Designing a minibinder for a protein arginine phosphatase

The target is a low molecular weight protein arginine phosphatase from Bacillota, an enzyme that removes phosphate from phosphoarginine in proteins.

Target sequence: MEEVLNILFVCTGNTCRSVMAQGLFEKMWNEFPEKKIDIKAYSAGVGAVEGINASEEALEILRNEGIDLSHHRSSKVTKELVEKAHYIFTMTRIHKDILLSLYPEAREKIRLFPEYAGMNGREISDPYGRGLENYRLIAGEIKEALKEIMARLNIVGNKDKMLE

Starting binder, 63 residues: MTVEEARIILEVLLRIVERYASPSEADEILQLVENIEEWAKSKGIEEQFRSKTDEVRREIKSR

Predicted structure:
């Protein structure tokens, strides 16, 4: 493994959806069998207020998975983070449209998260203010999408190495 | 957040609302508008964005 593949999960505030996606990805990738590449996950928000903790509901969902993100602090999307990322996965089309307008040079790496996972016509809805049960449902959708993108990303990295 | 980033975000939001915003999209848009207004107030430039943020809200309510 010569190079780390960087992926960025994007929502609005970086306190709920993108945090859950990052934490769940880190756990699921650590457990993924026959990894051919190294992948590192990041998260940010298109309209984030800097330095805010993840929501209590998101932290509870993650703790139930054995993931401790109590130290997470929200971050806004920056040019540096966009340039570092190889893939940028947005929770919704609104997020994608905003990033395409802010960073048109990065258009090829900005993807709608569920669409990249083969879940066409879907978005990852905001669970904020809708109770813990809604957070559980959204986390389940995130996991479904993560399973598909991990398999796809592992193939892409292996293919690139074989072609060299 | 920069002034240019806020302007671009609001222009994107207006285009989405004008085409058609679902209830879930409206919630996301309103949260973004609120975040931009809070940022603009913290910078002492809230009036610079008021016309556009009011327009986004009006378009959502008219739908």

The target site includes helical residues Arg17, Ile94, His95, Asp97, Ile98, Ser101 and Leu102, and loop residues such as Thr12, Gly47, Lys76, Asp126 and Arg130. All structures and outcomes here are computed, and none comes from an experiment.

Each variant makes replacements in the incumbent, the best binder so far, and is compared with it. Residues belong to the binder unless attributed to the target.

1. Problem: In helix 2, Glu25 rests on target Ile94 near the like-charged target Glu123, and Asn35 hydrogen-bonds to the backbone of target Gly47. What follows from Glu25 to Gln and Asn35 to His?

Solution: The pair is predicted to weaken binding, so the starting design stays. Gln25 removes the charge conflict, while His35 keeps the hydrogen bond and packs against target Gly47. These contacts leave the loss unexplained.

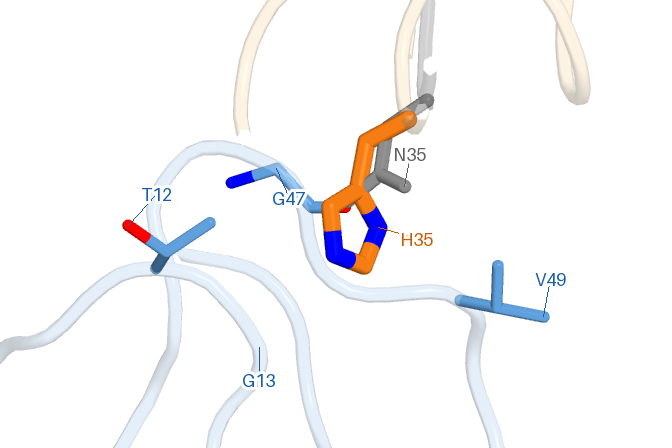
Asn35 to His beside target Thr12, Gly47 and Val49, with the old side chain gray, the new one orange and target residues blue. Throughout, dashed lines are the polar contacts of just the one model drawn; the text goes by what most predictions agree on, which may be fewer bonds.

2. Problem: Val12, in helix 1, lies against target Asp97 and Ile98. Glu28, in helix 2, forms a salt bridge with target Arg17, hydrogen-bonds to target Thr12 and touches target Ile94, close to target Asp126. How do Val12 to Leu and Glu28 to Lys fare?

Solution: They are predicted to destabilize the complex greatly, and no reliable binding arrangement emerges. Lysine would bring positive charge toward target Arg17, a plausible cause, though this variant cannot separate the replacements.

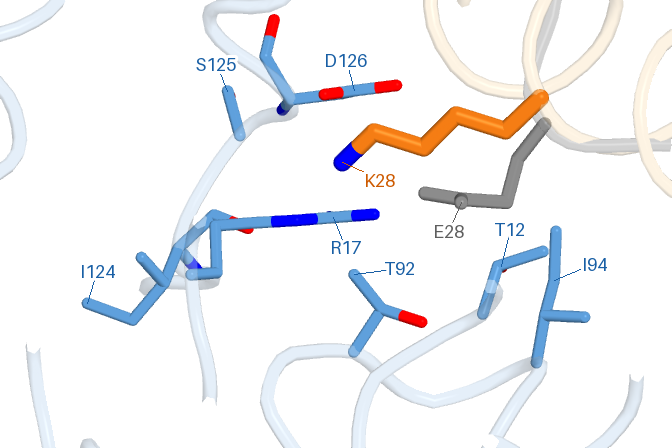
Glu28 to Lys, overlaid on the incumbent's pose, with target Thr12, Arg17 and Asp126.

3. Problem: Val12 meets target Asp97 and Ile98, while neighboring Leu13 grazes target Ile94 and Ile98. What do Val12 to Leu and Leu13 to Ala do?

Solution: Predicted binding is essentially unchanged, and the incumbent stays. Leu12 keeps valine's partners, and Ala13 makes no lasting contact. This points toward Lys28 as the trouble in variant 2, although the small alanine may be making room for leucine here.

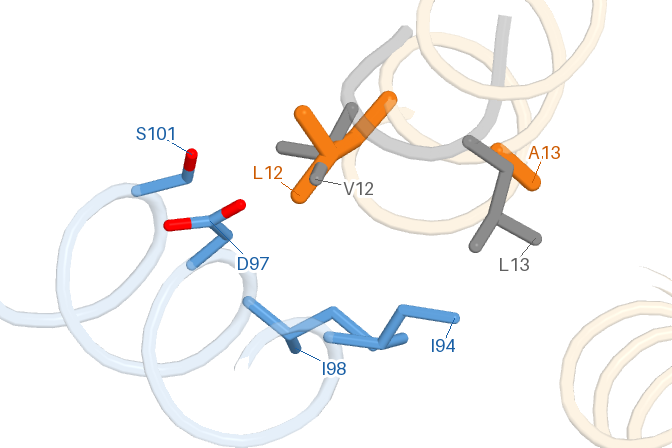
Val12 to Leu and Leu13 to Ala near target Ile94, Asp97 and Ile98.

4. Problem: In helix 2, Ser24 has no consistent target partner, and Leu32 sits against target Thr12. What comes of Ser24 to Asp and Leu32 to Ile?

Solution: This variant is predicted to strengthen binding and becomes the incumbent, carrying both replacements forward. Asp24 forms a salt bridge with target Arg130, Ile32 retains the contact with target Thr12, and Asn35 now packs against target Gly47. The added charge pair is an attractive explanation, but isoleucine's branched shape may also contribute.

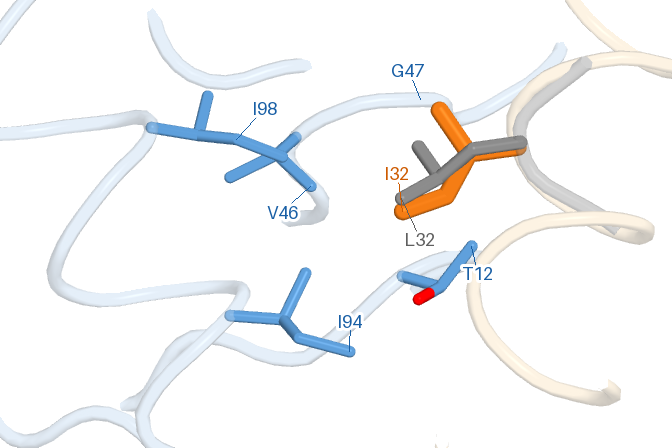
Leu32 to Ile among target Thr12, Val46, Gly47 and Ile98.

5. Problem: Ile9, in helix 1, contacts target Ile98 and Leu102, while Leu13 and Gln31 only brush the target. Glu28 now bonds with target His95 as well as Thr12 and Arg17. What happens with Ile9 to Met, Leu13 to Ile, Glu28 to Gln and Gln31 to Lys?

Solution: Together they are predicted to weaken binding sharply. Met9 trades target Leu102 for Val46, Ile13 meets target Ile98, and Lys31 pairs with target Asp126. Neutral Gln28 hydrogen-bonds to target Thr92 but gives up glutamate's polar partners, a loss that probably outweighs the gains.

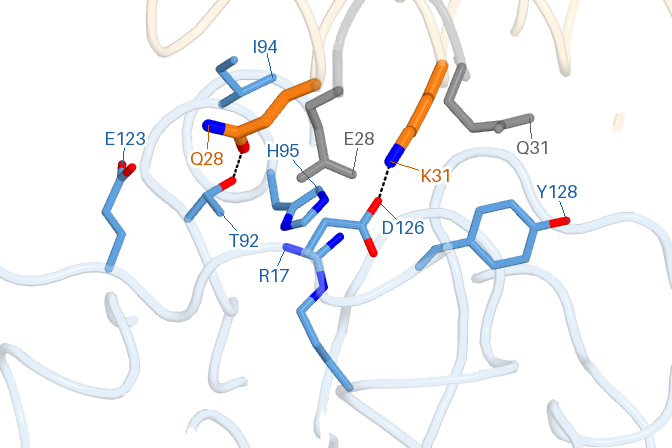
Glu28 to Gln and Gln31 to Lys near target Arg17, Thr92, His95 and Asp126.

6. Problem: Glu28 reaches target Thr12, Arg17, Ile94 and His95, and Asn35 bonds to the target Gly47 backbone. What is the effect of Glu28 to Asp and Asn35 to Gln?

Solution: The complex is predicted to be strongly destabilized. The shorter Asp28 keeps target Thr12 and Arg17 but loses Ile94 and His95, while Gln35 loses the backbone hydrogen bond. Side-chain length may matter at either position, even with the chemistry preserved.

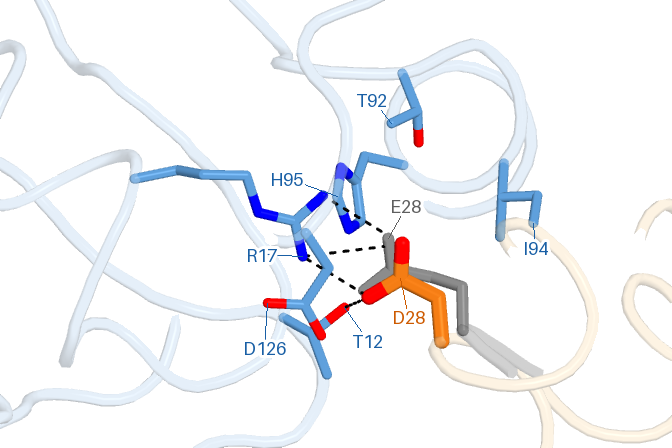
Glu28 to Asp with target Thr12, Arg17, Ile94 and His95.

7. Problem: Met1 skims target Val46 and Lys76, Asp24 pairs with target Arg130, Glu28 holds its polar network, and Asn35 bonds to target Gly47. How does a variant with Met1 to Gln, Asp24 to Glu, Glu28 to Val and Asn35 to Phe compare?

Solution: It is predicted to weaken binding greatly. Gln1 changes little, Glu24 loses the salt bridge, and Val28 retains only target Ile94. Phe35 covers target Gly47, Ala48 and Val49 without hydrogen bonding. The extra packing apparently cannot replace the lost polar interactions.

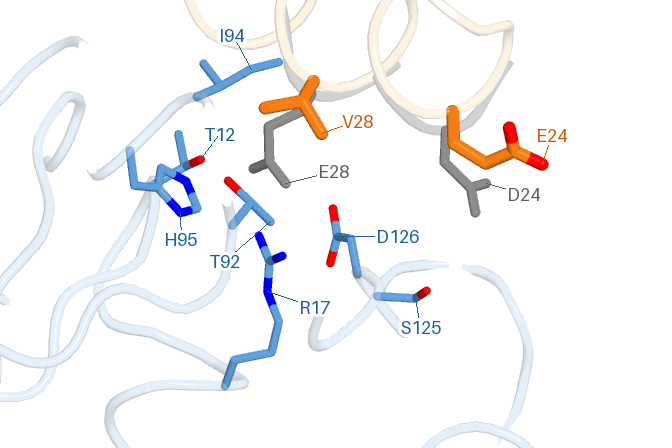
Glu28 to Val and Asp24 to Glu near target Arg17, Ile94 and Ser125.

8. Problem: Met1 lightly touches target Val46 and Lys76, Ile8 lies on target Ser101 and Leu102, and Ile16 and Glu25 meet target Ile94. What results from Met1 to Phe, Ile8 to Thr, Ile16 to Ala and Glu25 to Lys?

Solution: These replacements are predicted to destabilize the complex. Phe1 packs against target Gly47 and Lys76, and Lys25 gains a salt bridge with target Glu123. Thr8 and Ala16 keep their partners but offer less nonpolar surface, which may explain the loss. Glu28 also slips off target Ile94.

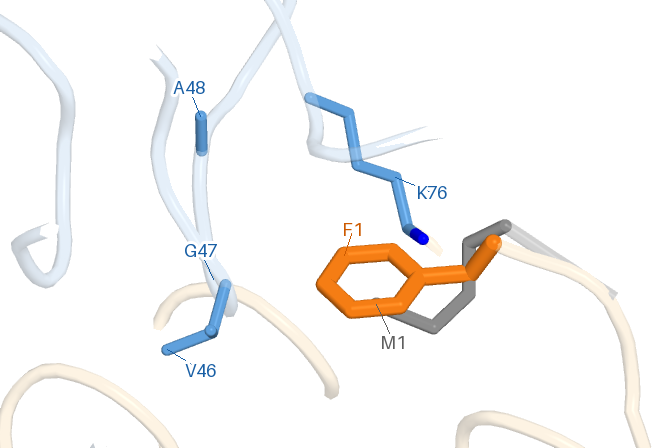
Met1 to Phe beside target Val46, Gly47 and Lys76.

9. Problem: Met1 makes only glancing contacts, whereas Asp27, in helix 2, forms a salt bridge with target Arg130. What do Met1 to Ile and Asp27 to Phe bring?

Solution: Binding is predicted to weaken. Ile1 just grazes target Lys76, and Phe27 lies against target Asp126 and Arg130. An aromatic ring is probably a poor substitute for a carboxylate beside that arginine.

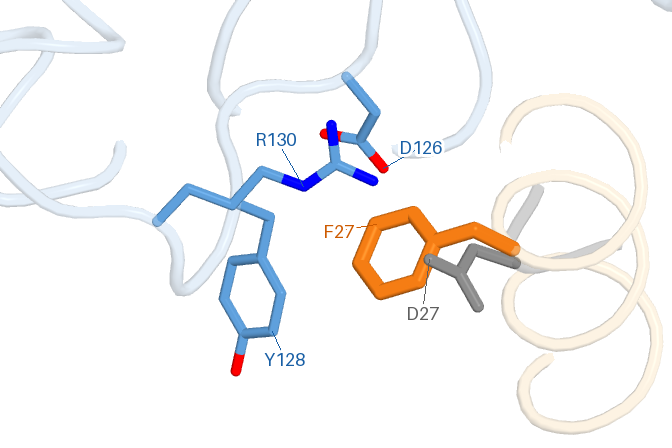
Asp27 to Phe with target Asp126, Tyr128 and Arg130.

10. Problem: Met1 brushes target Lys76, while Glu5, Ile16 and Ile32 touch target Leu102, Ile94 and Thr12, respectively. What follows from Met1 to Gln, Glu5 to Ile, Ile16 to Leu and Ile32 to Met?

Solution: The set is predicted to destabilize the complex severely. Gln1 settles on target Lys76, Leu16 adds target Asp97, and Met32 extends to target Val46 and Ile98. However, Ile5 loses contact, and Ile8, Ile9 and Val12 each shed a partner, suggesting that helix 1 sits less snugly.

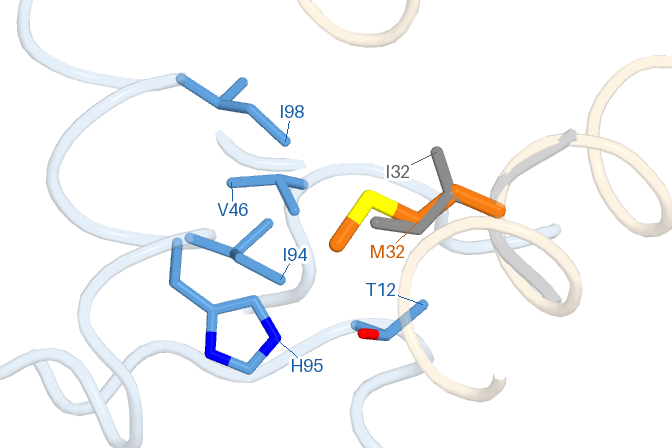
Ile32 to Met among target Thr12, Val46 and Ile98.

11. Problem: Leu13 sits at the fringe of target Ile94 and Ile98, and Glu28 bonds with target Thr12, Arg17 and His95. How do Leu13 to Ile and Glu28 to Tyr fare?

Solution: They are predicted to weaken binding drastically, leaving the binder without a dependable placement. Bulky, uncharged tyrosine probably cannot reproduce glutamate's network, though a contribution from Ile13 remains possible.

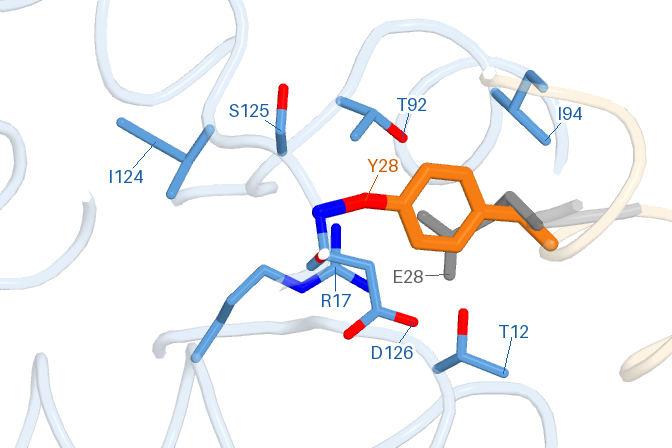
Glu28 to Tyr near target Thr12, Arg17 and Ile94.

12. Problem: Glu5 touches target Leu102, Leu13 and Ile16 border target Ile94, and Ile32 meets target Thr12. What happens with Glu5 to Leu, Leu13 to Gly, Ile16 to Arg and Ile32 to Val?

Solution: This combination is predicted to destabilize the complex greatly, and its geometry is too uncertain to assign contacts. Glycine could loosen helix 1, and arginine puts charge where a nonpolar side chain packed, but neither explanation is isolated.

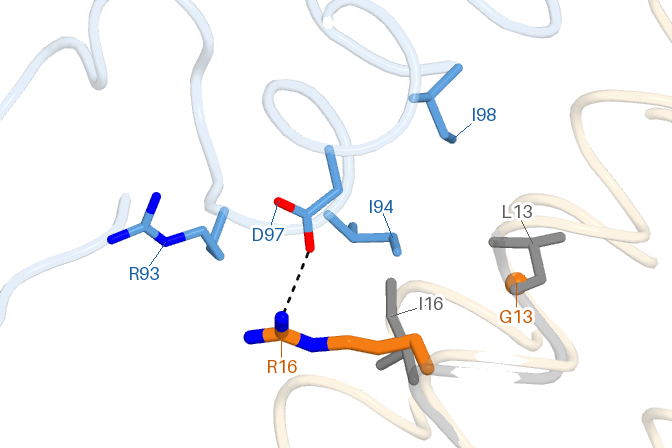
Ile16 to Arg and Leu13 to Gly near target Arg93, Ile94, Asp97 and Ile98.

13. Problem: Val17 in helix 1, Arg19 and Tyr20 in the following loop, and Lys61 in helix 3 all lack persistent target contacts. What comes of Val17 to Ala, Arg19 to Gly, Tyr20 to Pro and Lys61 to Ala?

Solution: The variant is predicted to stabilize the complex and becomes the incumbent with all four replacements. None of the new residues engages the target steadily, but Asp24 gains a hydrogen bond to target Ser125. Glycine and proline may reshape the turn and position helix 2 better.

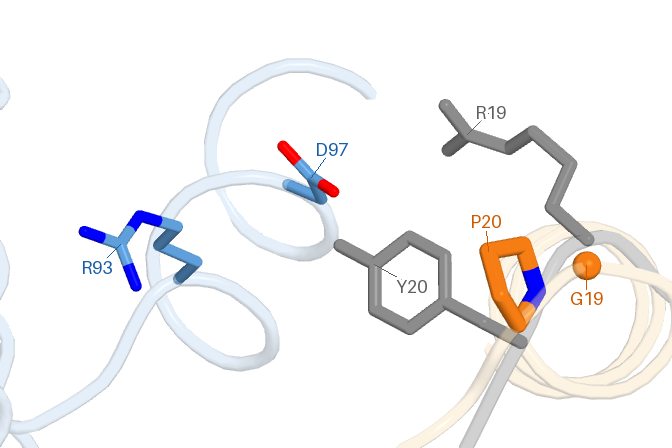
Arg19 to Gly and Tyr20 to Pro with target Arg93 and Asp97.

14. Problem: Ile9 contacts target Ile98 and Leu102, Ile16 target Ile94, Asp27 target Arg130, and Ile32 target Thr12. What is the effect of Ile9 to Leu, Ile16 to Val, Asp27 to Tyr and Ile32 to Phe?

Solution: Binding is predicted to weaken substantially. Leu9 loses target Leu102, while Val16 keeps its partner. Tyr27 exchanges the salt bridge for packing and a hydrogen bond to the target Tyr128 backbone. Phe32 spreads onto target Val46, Ile94, His95 and Ile98. The lost charge pair or crowding by phenylalanine could be responsible.

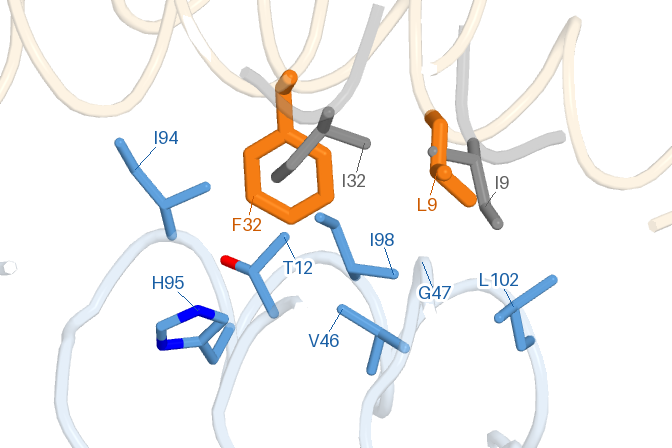
Ile32 to Phe and Ile9 to Leu among target Thr12, Val46, Ile98 and Leu102.

15. Problem: Leu13 grazes the target helix, Glu28 holds target Thr12, Arg17 and His95, Ile32 touches target Thr12, and Asn35 bonds to target Gly47. What results from Leu13 to Ala, Glu28 to Ser, Ile32 to Thr and Asn35 to Asp?

Solution: They are predicted to destabilize the complex heavily, with no trustworthy bound structure. Ala13 is tolerated in variant 3, so the helix 2 replacements are likelier causes. Serine, in particular, lacks glutamate's reach and charge.

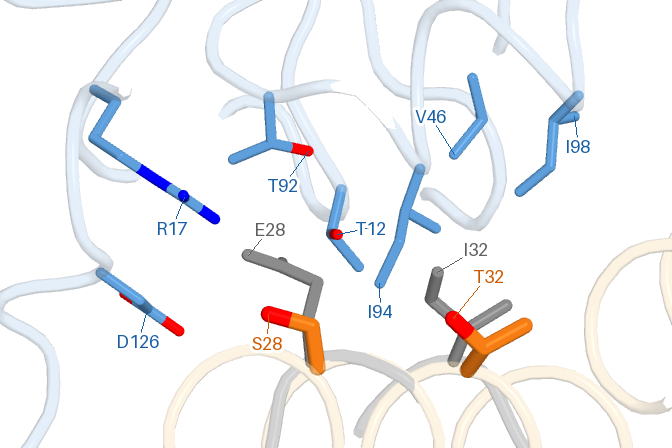
Glu28 to Ser and Ile32 to Thr, overlaid on the incumbent's pose, with target Thr12, Arg17 and Ile98.

16. Problem: Glu5 now forms a salt bridge with target Lys76 and touches target Leu102. Arg15, Gln31 and Glu38 skim target Ser101, Thr12 and Val49, respectively. How do Glu5 to Gln, Arg15 to Tyr, Gln31 to Thr and Glu38 to Ser compare?

Solution: The variant is predicted to weaken binding. Gln5 keeps target Leu102 and hydrogen-bonds to target Tyr103, but the salt bridge disappears, as does Met1's packing on target Lys76. Thr31 stays marginal, and Tyr15 and Ser38 make no lasting contact. Releasing the lysine is a likely cost.

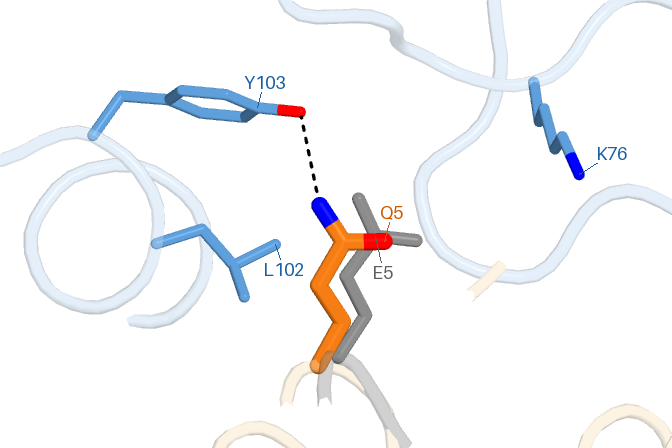
Glu5 to Gln beside target Lys76, Leu102 and Tyr103.

The best design overall is variant 13, which combines Asp24 and Ile32 with Ala17, Gly19, Pro20 and Ala61. It is predicted to bind more strongly than the starting design, and its interface is modelled with confidence.

Final sequence: MTVEEARIILEVLLRIAEGPASPDEADEILQIVENIEEWAKSKGIEEQFRSKTDEVRREIASR

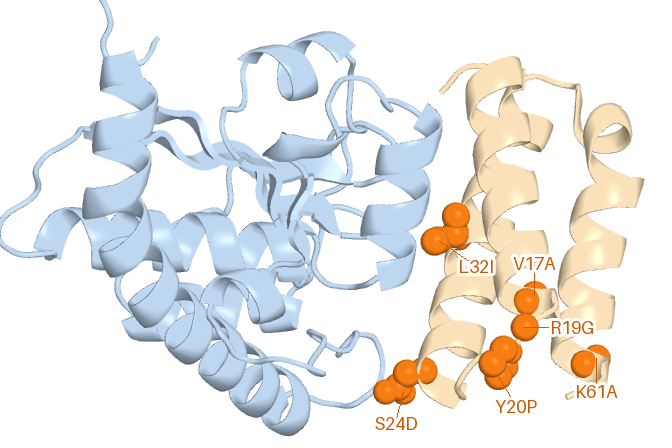
The final complex, with the target pale blue, the binder pale orange and side chains that differ from the start shown as orange spheres.

For this target, the predictions favor well-placed acids alongside moderate nonpolar packing. Glu28 has the strongest support: it reaches target Thr12, Arg17 and His95, and every variant replacing it is predicted to bind far more weakly, although each carries other replacements too. Aspartates at 24 and 27 suit target Arg130, Glu5 suits target Lys76, and Asn35 suits the target Gly47 backbone.

The predictions also favor aliphatic side chains at 8, 9, 12 and 16 against the target helix bearing Ile94, Ile98 and Leu102, with Ile29 on target Ile94 and Ile32 on target Thr12. The turn containing Gly19 and Pro20 may help indirectly. They argue against altering the charge or length of residue 28, trading salt bridges for aromatic packing, and enlarging residue 32 merely to touch more of the target.